Reshaping a helical minibinder against YcfA

The starting design was a 90-residue minibinder that laid its first and third helices against YcfA, a putative bacterial RNA-binding protein of the HicA-like family. All structures and outcomes were computed rather than measured, with each effect judged by comparing modelled interfaces.

Target sequence: MSNISVLKPQEVVRILENLGFVEVRQKGSHKQFRHQDGRGTTVPFHKSRDISPRLLRQIANDIGLSVEEMLESQ

Starting binder sequence: SAFETARSEFIALMRIMAAGAYNTLRETRALLRKAKKLQRKLRALRKTGAHPVWLRVNIATTKQTIRRLRREIRALKRNPGQTLASLRQQ

A model of the two together, with the target as the first chain:
Amino acid sequence: MSNISVLKPQEVVRILENLGFVEVRQKGSHKQFRHQDGRGTTVPFHKSRDISPRLLRQIANDIGLSVEEMLESQ
Amino acid sequence: SAFETARSEFIALMRIMAAGAYNTLRETRALLRKAKKLQRKLRALRKTGAHPVWLRVNIATTKQTIRRLRREIRALKRNPGQTLASLRQQ
Repeated sequence: MSNISVLKPQEVVRILENLGFVEVRQKGSHKQFRHQDGRGTTVPFHKSRDISPRLLRQIANDIGLSVEEMLESQ
Repeated sequence: SAFETARSEFIALMRIMAAGAYNTLRETRALLRKAKKLQRKLRALRKTGAHPVWLRVNIATTKQTIRRLRREIRALKRNPGQTLASLRQQ
């Protein structure tokens, strides 16, 4: 059985960068990412806090992928 | 590996595109050549069957990058002596 998809913020940022997203600004602890095709998403970047599965699904939805596809892009 | 090298090239290209870190016709043409070369590498890698999601998504992204660079080259040709930075301010 595979584990629940729980990632550190650093891992989510790496996935986004692998997919061509670039950090364009940071507001407080939130990093904002943009793709040249107009897609965007935001990642709360707290070193000691994992990205919840619910938030990971929201991020995947923002970038037009399933969570499975996002994880396969690591 | 060939995949890891191509992915690194892709990420570097995306950073250049987001920053607008190119301005002249010469620079923009050089970047277009790099993007076309990268796209050929990605399409060759896709034939291996490895990394299918990453390659599908980013072959599409590189195609969009090529289209943007071609538009920018046309703009620079219509405005000899200007840079992309100058044209963006208009």

On binder helix 1, Arg7, Phe10, Ile11, Met14 and Ala18 covered the target from Glu17 to Val22, where a helix ran through a loop into a strand. On binder helix 3, Val53 lay against target Glu69 and Glu72, and Arg56 formed a salt bridge with that Glu69. Binder Trp54 and Asn58 hydrogen-bonded to the backbone of target Asn18, while binder Thr61 and Thr65 engaged target His35 and Gln36. Each round mutated the best binder so far, the incumbent, and mutations were kept only if the result ranked higher.

Round 1 made Thr65Gln on helix 3, and the design ranked far lower. Threonine had hydrogen-bonded to target Gln36. The longer glutamine may not have suited that spacing, but the mutant could not be placed reliably on the target, leaving the cause uncertain.

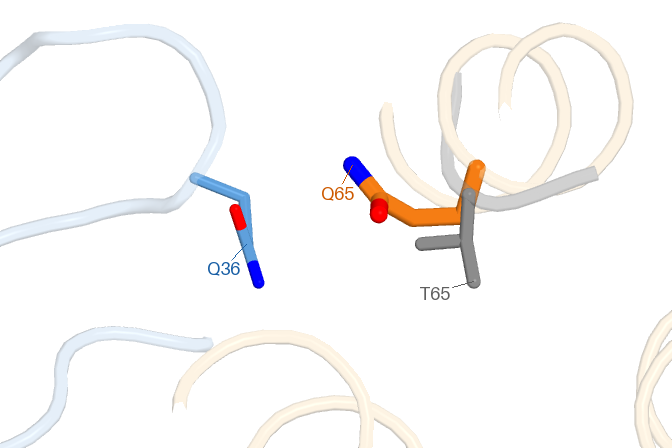
Thr65Gln beside target Gln36, with the old side chain gray, the new one orange and the target blue. Throughout, dashed lines are the polar contacts of just the one model drawn; the text goes by what most predictions agree on, which may be fewer bonds.

Round 2 paired Arg7Ala on helix 1 with Gln64Ser on helix 3, and predicted binding was weaker. Arginine had rested against target Asn18, whereas alanine kept no lasting contact. Binder position 64 only grazed the target before and after. Lost reach at position 7 seemed the likelier cause, though neither mutation was tested alone.

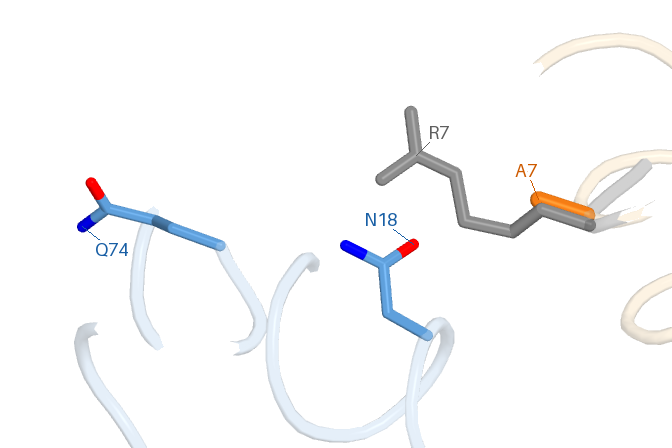
Arg7Ala with target Asn18 and Gln74.

In round 3, Arg7Lys with Gln64Asn was predicted to be tolerated, without gain. Lysine, long and positive like arginine, preserved the contact with target Asn18. Asparagine gave up only faint contacts with target His35 and Asp37, so little appeared to be lost.

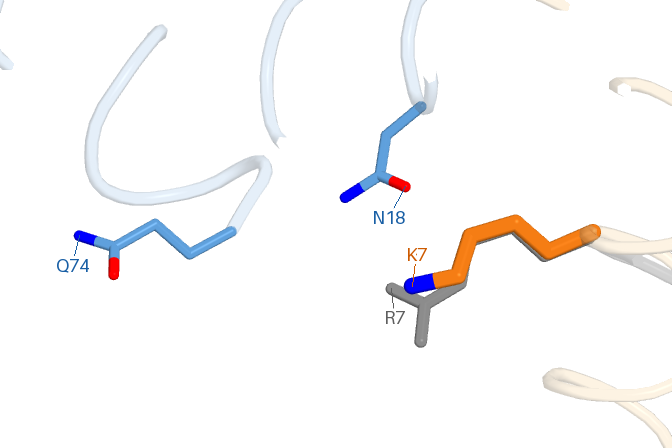
Arg7Lys with target Asn18 and Gln74.

Round 4 introduced Ile11Arg on helix 1, which ranked higher and was carried forward. Like isoleucine, arginine lay against target Glu17 and Asn18, but it added a hydrogen bond to Asn18. A long polar side chain probably suited this polar helix face better, despite the like charge of target Arg14 nearby. Elsewhere, binder Arg7 gained a hydrogen bond to the backbone of target Ser73, and binder Thr61 lost its backbone hydrogen bond to target Gln36.

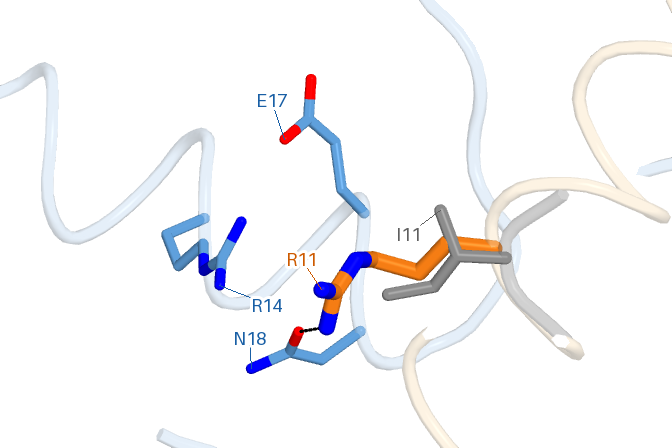
Ile11Arg with target Arg14, Glu17 and Asn18.

Round 5 combined Arg7Lys with Trp54Gln on helix 3, giving an expected stronger binder and a new incumbent. Lysine kept a hydrogen bond to the backbone of target Gln74 but let go of Asn18 and Ser73. Glutamine traded tryptophan's hold on target Asn18 for contact with Ser73. Binder Phe10, Arg11 and Val57 gained packing against target Asn18, Arg14 and Leu19, respectively. Removing the bulky ring may have let the helices settle, although the gain belonged to the pair.

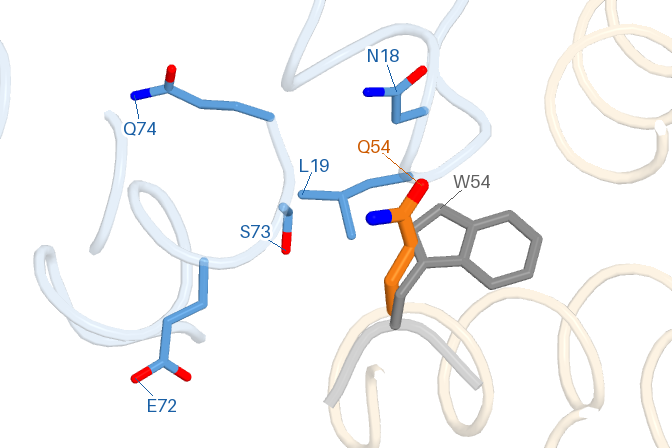
Trp54Gln with target Asn18, Leu19 and Glu72 through Gln74.

Round 6 tried Ala50Lys, and the ranking hardly moved. Neither side chain at this binder loop position made steady contact with the target, so the added charge presumably had little to act on.

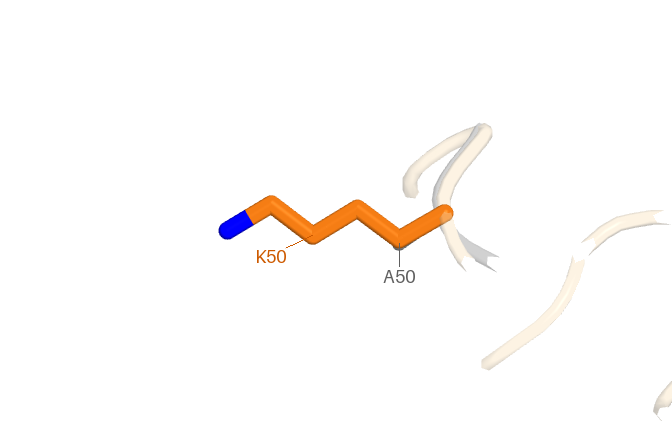
Ala50Lys, with no target residue near enough to draw.

Gln54Ile, in round 7, left predicted binding about the same. Isoleucine leaned on target Ser73 as glutamine had, suggesting that this contact did not require a polar group.

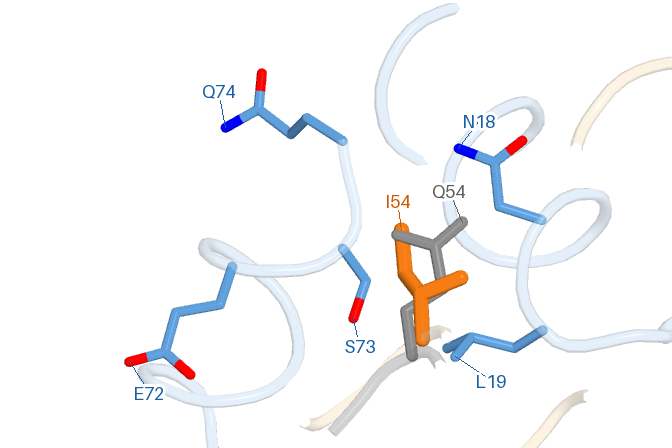
Gln54Ile with target Asn18, Leu19 and Glu72 through Gln74.

Round 8 tested Gln54His, which ranked level with the incumbent. Histidine kept the contact with target Ser73, reached Asn18 and restored the hydrogen bond to its backbone that tryptophan had once made. An added hydrogen bond thus did not guarantee a predicted gain.

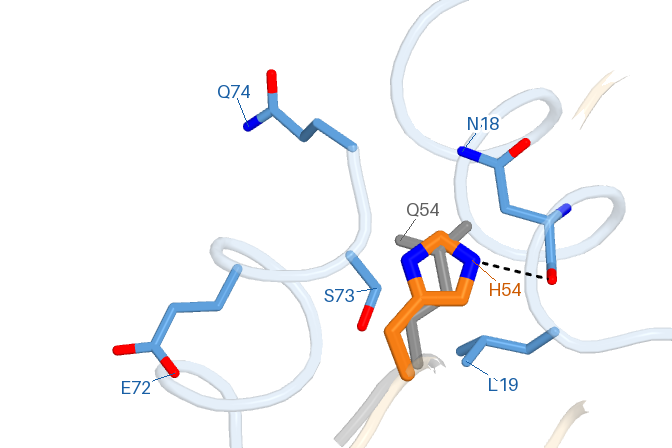
Gln54His with target Asn18, Leu19 and Glu72 through Gln74.

Round 9 placed Lys7His and Arg15Trp on helix 1, a pair predicted to be severely damaging. Histidine bonded to target Asn18 instead of the Gln74 backbone, and tryptophan pressed on target Val22, which arginine had only brushed. Meanwhile, binder Phe10 lost contact with target Asn18, and binder Arg11 with target Arg14. The two rings may have disturbed the seating of the helix, but their effects could not be separated.

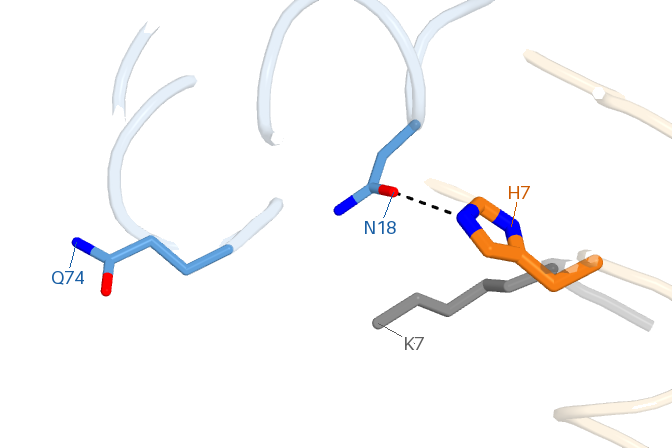
Lys7His with target Asn18 and Gln74.

With Arg15Ala and Gln64Asn, the round 10 design was expected to be a weaker binder. Position 15 stayed at the fringe of target Val22. Binder Gln64, however, by now lay against target Gln36 and Asp37 and hydrogen-bonded to the Gln36 backbone, and the shorter asparagine scarcely reached that loop. This could explain the contrast with round 3, when Gln64 had little to lose, though removing Arg15 may also have mattered.

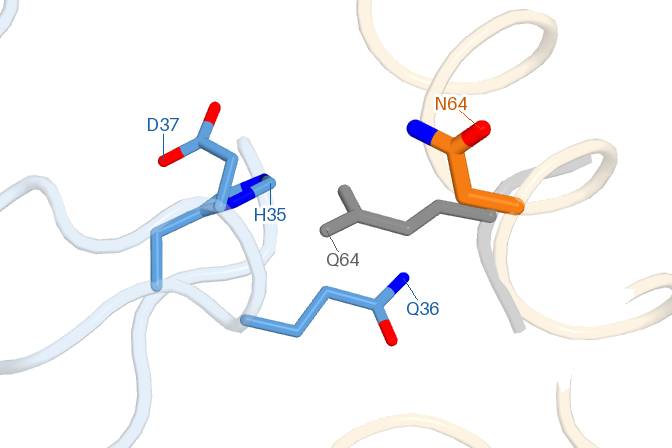
Gln64Asn with target His35, Gln36 and Asp37.

Round 11 brought Phe10Tyr and Val53Lys together, and predicted binding was far weaker. Phenylalanine had covered target Asn18, Leu19 and Gly20, and valine had touched target Glu69. No dependable bound arrangement emerged for the mutant. Burying a hydroxyl can be costly, and lysine may have fitted poorly despite the acidic neighbour, but both ideas remained conjecture.

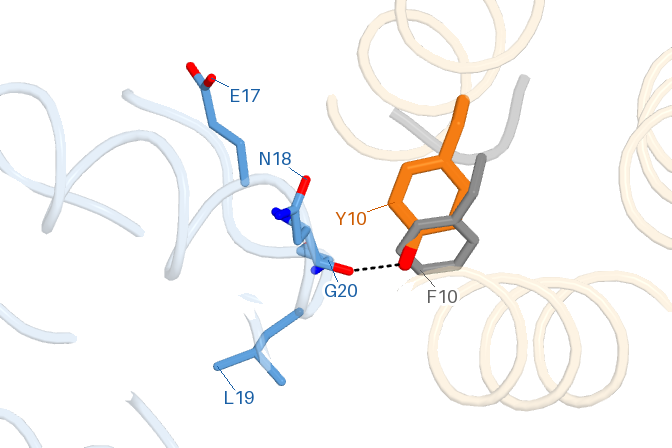
Phe10Tyr with target Glu17 through Gly20.

In round 12, Arg15Lys and Gln54Ile were predicted to be neutral. Lysine retained the positive charge and merely skimmed target Glu17 and Val22, while isoleucine again took over glutamine's contact with target Ser73.

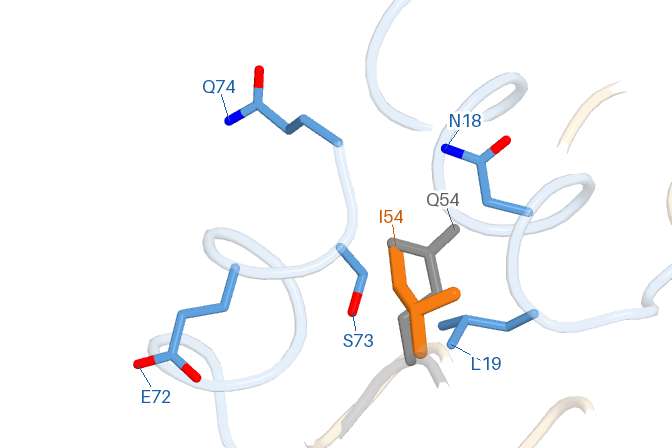
Gln54Ile near target Asn18, Leu19 and Glu72 through Gln74.

Round 13 joined Gln54Ile to Gln64His, and the design ranked about the same. Isoleucine now touched target Asn18 as well as Ser73. Histidine stayed against target Gln36 but lost the backbone hydrogen bond and the Asp37 contact, hinting that neither was essential while the side chain still rested on the loop.

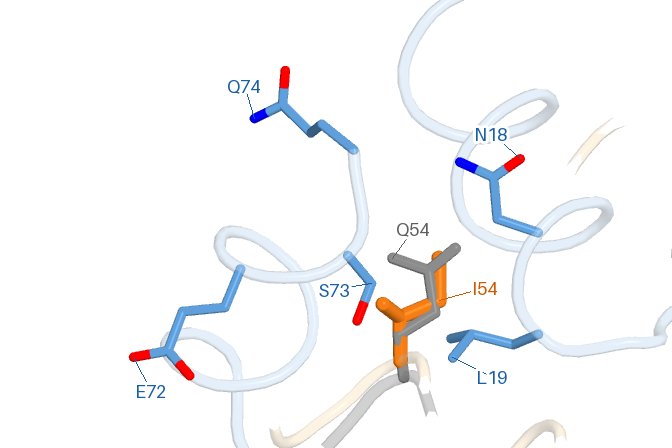
Gln54Ile beside target Asn18, Leu19 and Glu72 through Gln74.

Round 14 introduced Arg15Tyr and Val53Tyr, and the result ranked lower. Binder Tyr15 lay against target Glu17 and Val22 and hydrogen-bonded to Glu17 and the Glu23 backbone. Binder Tyr53 reached target Leu65 in addition to Glu69. Yet binder Val57 lost target Leu19, and binder Gln64 lost its bond to target Gln36 and its contact with Asp37. The large rings plausibly gained local contacts at the expense of the fit along helix 3.

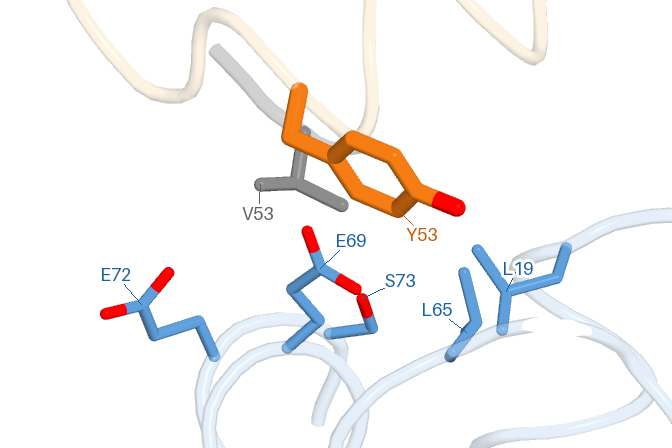
Val53Tyr with target Leu19, Leu65, Glu69, Glu72 and Ser73.

Val53Leu and Thr65Ile, in round 15, were predicted to be damaging. Leucine met target Glu69 as valine had. Isoleucine touched target Gln36 but, lacking a hydroxyl, could not keep threonine's hydrogen bond. Binder Gln64 also stopped packing against Gln36, while binder Arg68 gained a hydrogen bond to it. Together with round 1, this pointed to a preference for threonine at position 65, without clearing the leucine.

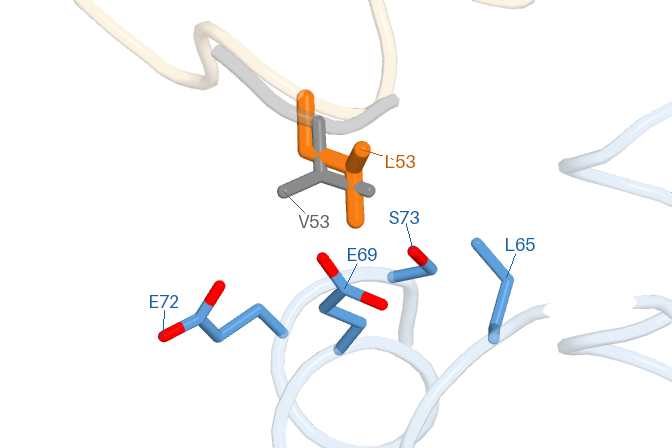
Val53Leu with target Leu65, Glu69, Glu72 and Ser73.

Round 16 made Lys7Arg and Leu84Ala, which were predicted to be advantageous and entered the incumbent. Arginine kept the bond to the backbone of target Gln74 and regained Asn18, despite approaching the positive target Arg14. Binder Gln54 gained a hydrogen bond to the backbone of target Glu72, while binder Phe10 slipped off target Asn18. Position 84, on helix 4, had no steady target contact in either form. Arginine offered the more direct explanation, but an indirect effect of alanine remained possible.

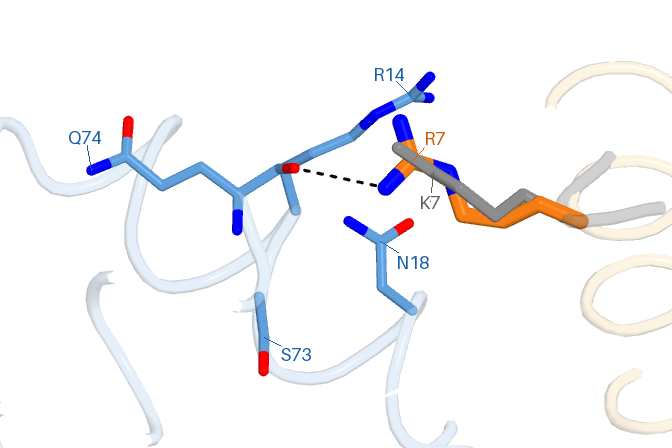
Lys7Arg with target Arg14, Asn18, Ser73 and Gln74.

Round 17 tested Arg15Val with Val53Thr, and predicted binding was essentially unchanged. Position 15 still only brushed target Val22. Threonine, close to valine in shape, kept target Glu69, touched Leu65 and hydrogen-bonded to Glu72, additions that brought no evident benefit.

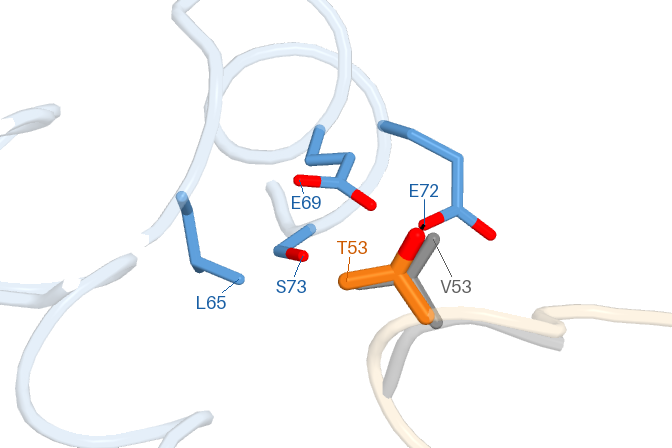
Val53Thr with target Leu65, Glu69, Glu72 and Ser73.

Round 18 made Ala18Ile on helix 1, which ranked alongside the incumbent. Isoleucine extended beyond target Val22 to His35 and Gln36, and binder Arg15 and Met17 gained packing against target Val22 and Gln36, respectively. However, binder Thr61 lost its hold on target Gln36, and binder Gln54 its bond to target Glu72. Gains and losses apparently cancelled.

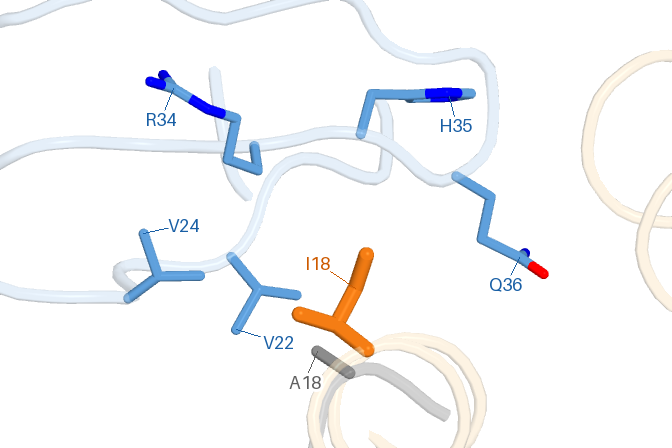
Ala18Ile with target Val22, Val24, Arg34, His35 and Gln36.

The best design overall came from round 16. It ranked far higher than the start and had a confidently predicted interface. It carried Ile11Arg, Trp54Gln and Leu84Ala, with position 7 having returned to arginine.

Final binder sequence: SAFETARSEFRALMRIMAAGAYNTLRETRALLRKAKKLQRKLRALRKTGAHPVQLRVNIATTKQTIRRLRREIRALKRNPGQTAASLRQQ

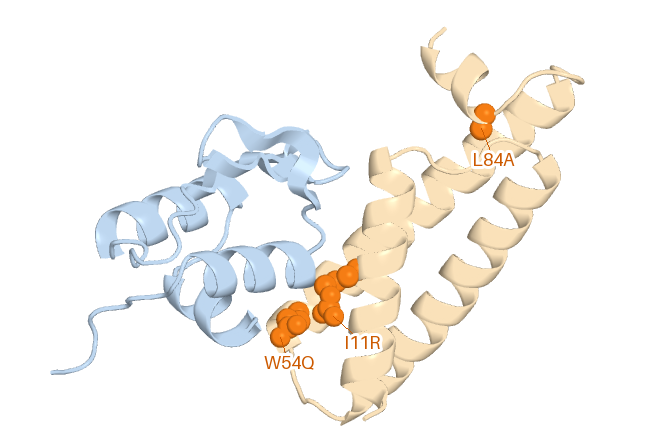
The final complex, with the target pale blue, the binder pale orange and side chains that differ from the start as orange spheres.

On binder helix 1, the predictions favored long, hydrogen-bonding side chains around target Asn18, with arginine at positions 7 and 11 in the best design. Beside them, nonpolar Phe10, Met14 and Ala18 covered target Leu19, Gly20 and Val22. On helix 3, they favored compact valine or threonine at 53, glutamine or the equally tolerated isoleucine or histidine at 54, a side chain long enough to rest on target Gln36 at 64, and threonine at 65. Binder Val57, Asn58 and Thr61 also carried the interface, against target Leu19, Asn18 and His35, but like Met14 they were never varied.

The predictions argued most directly against glutamine in place of Thr65. On the less certain evidence of paired mutations, they also disfavored isoleucine at 65, alanine or histidine at 7, tyrosine at 10, alanine or aromatic rings at 15, and larger residues at 53. Overall, they favored keeping both helices seated over adding bulk that won contacts in one place and lost them in another.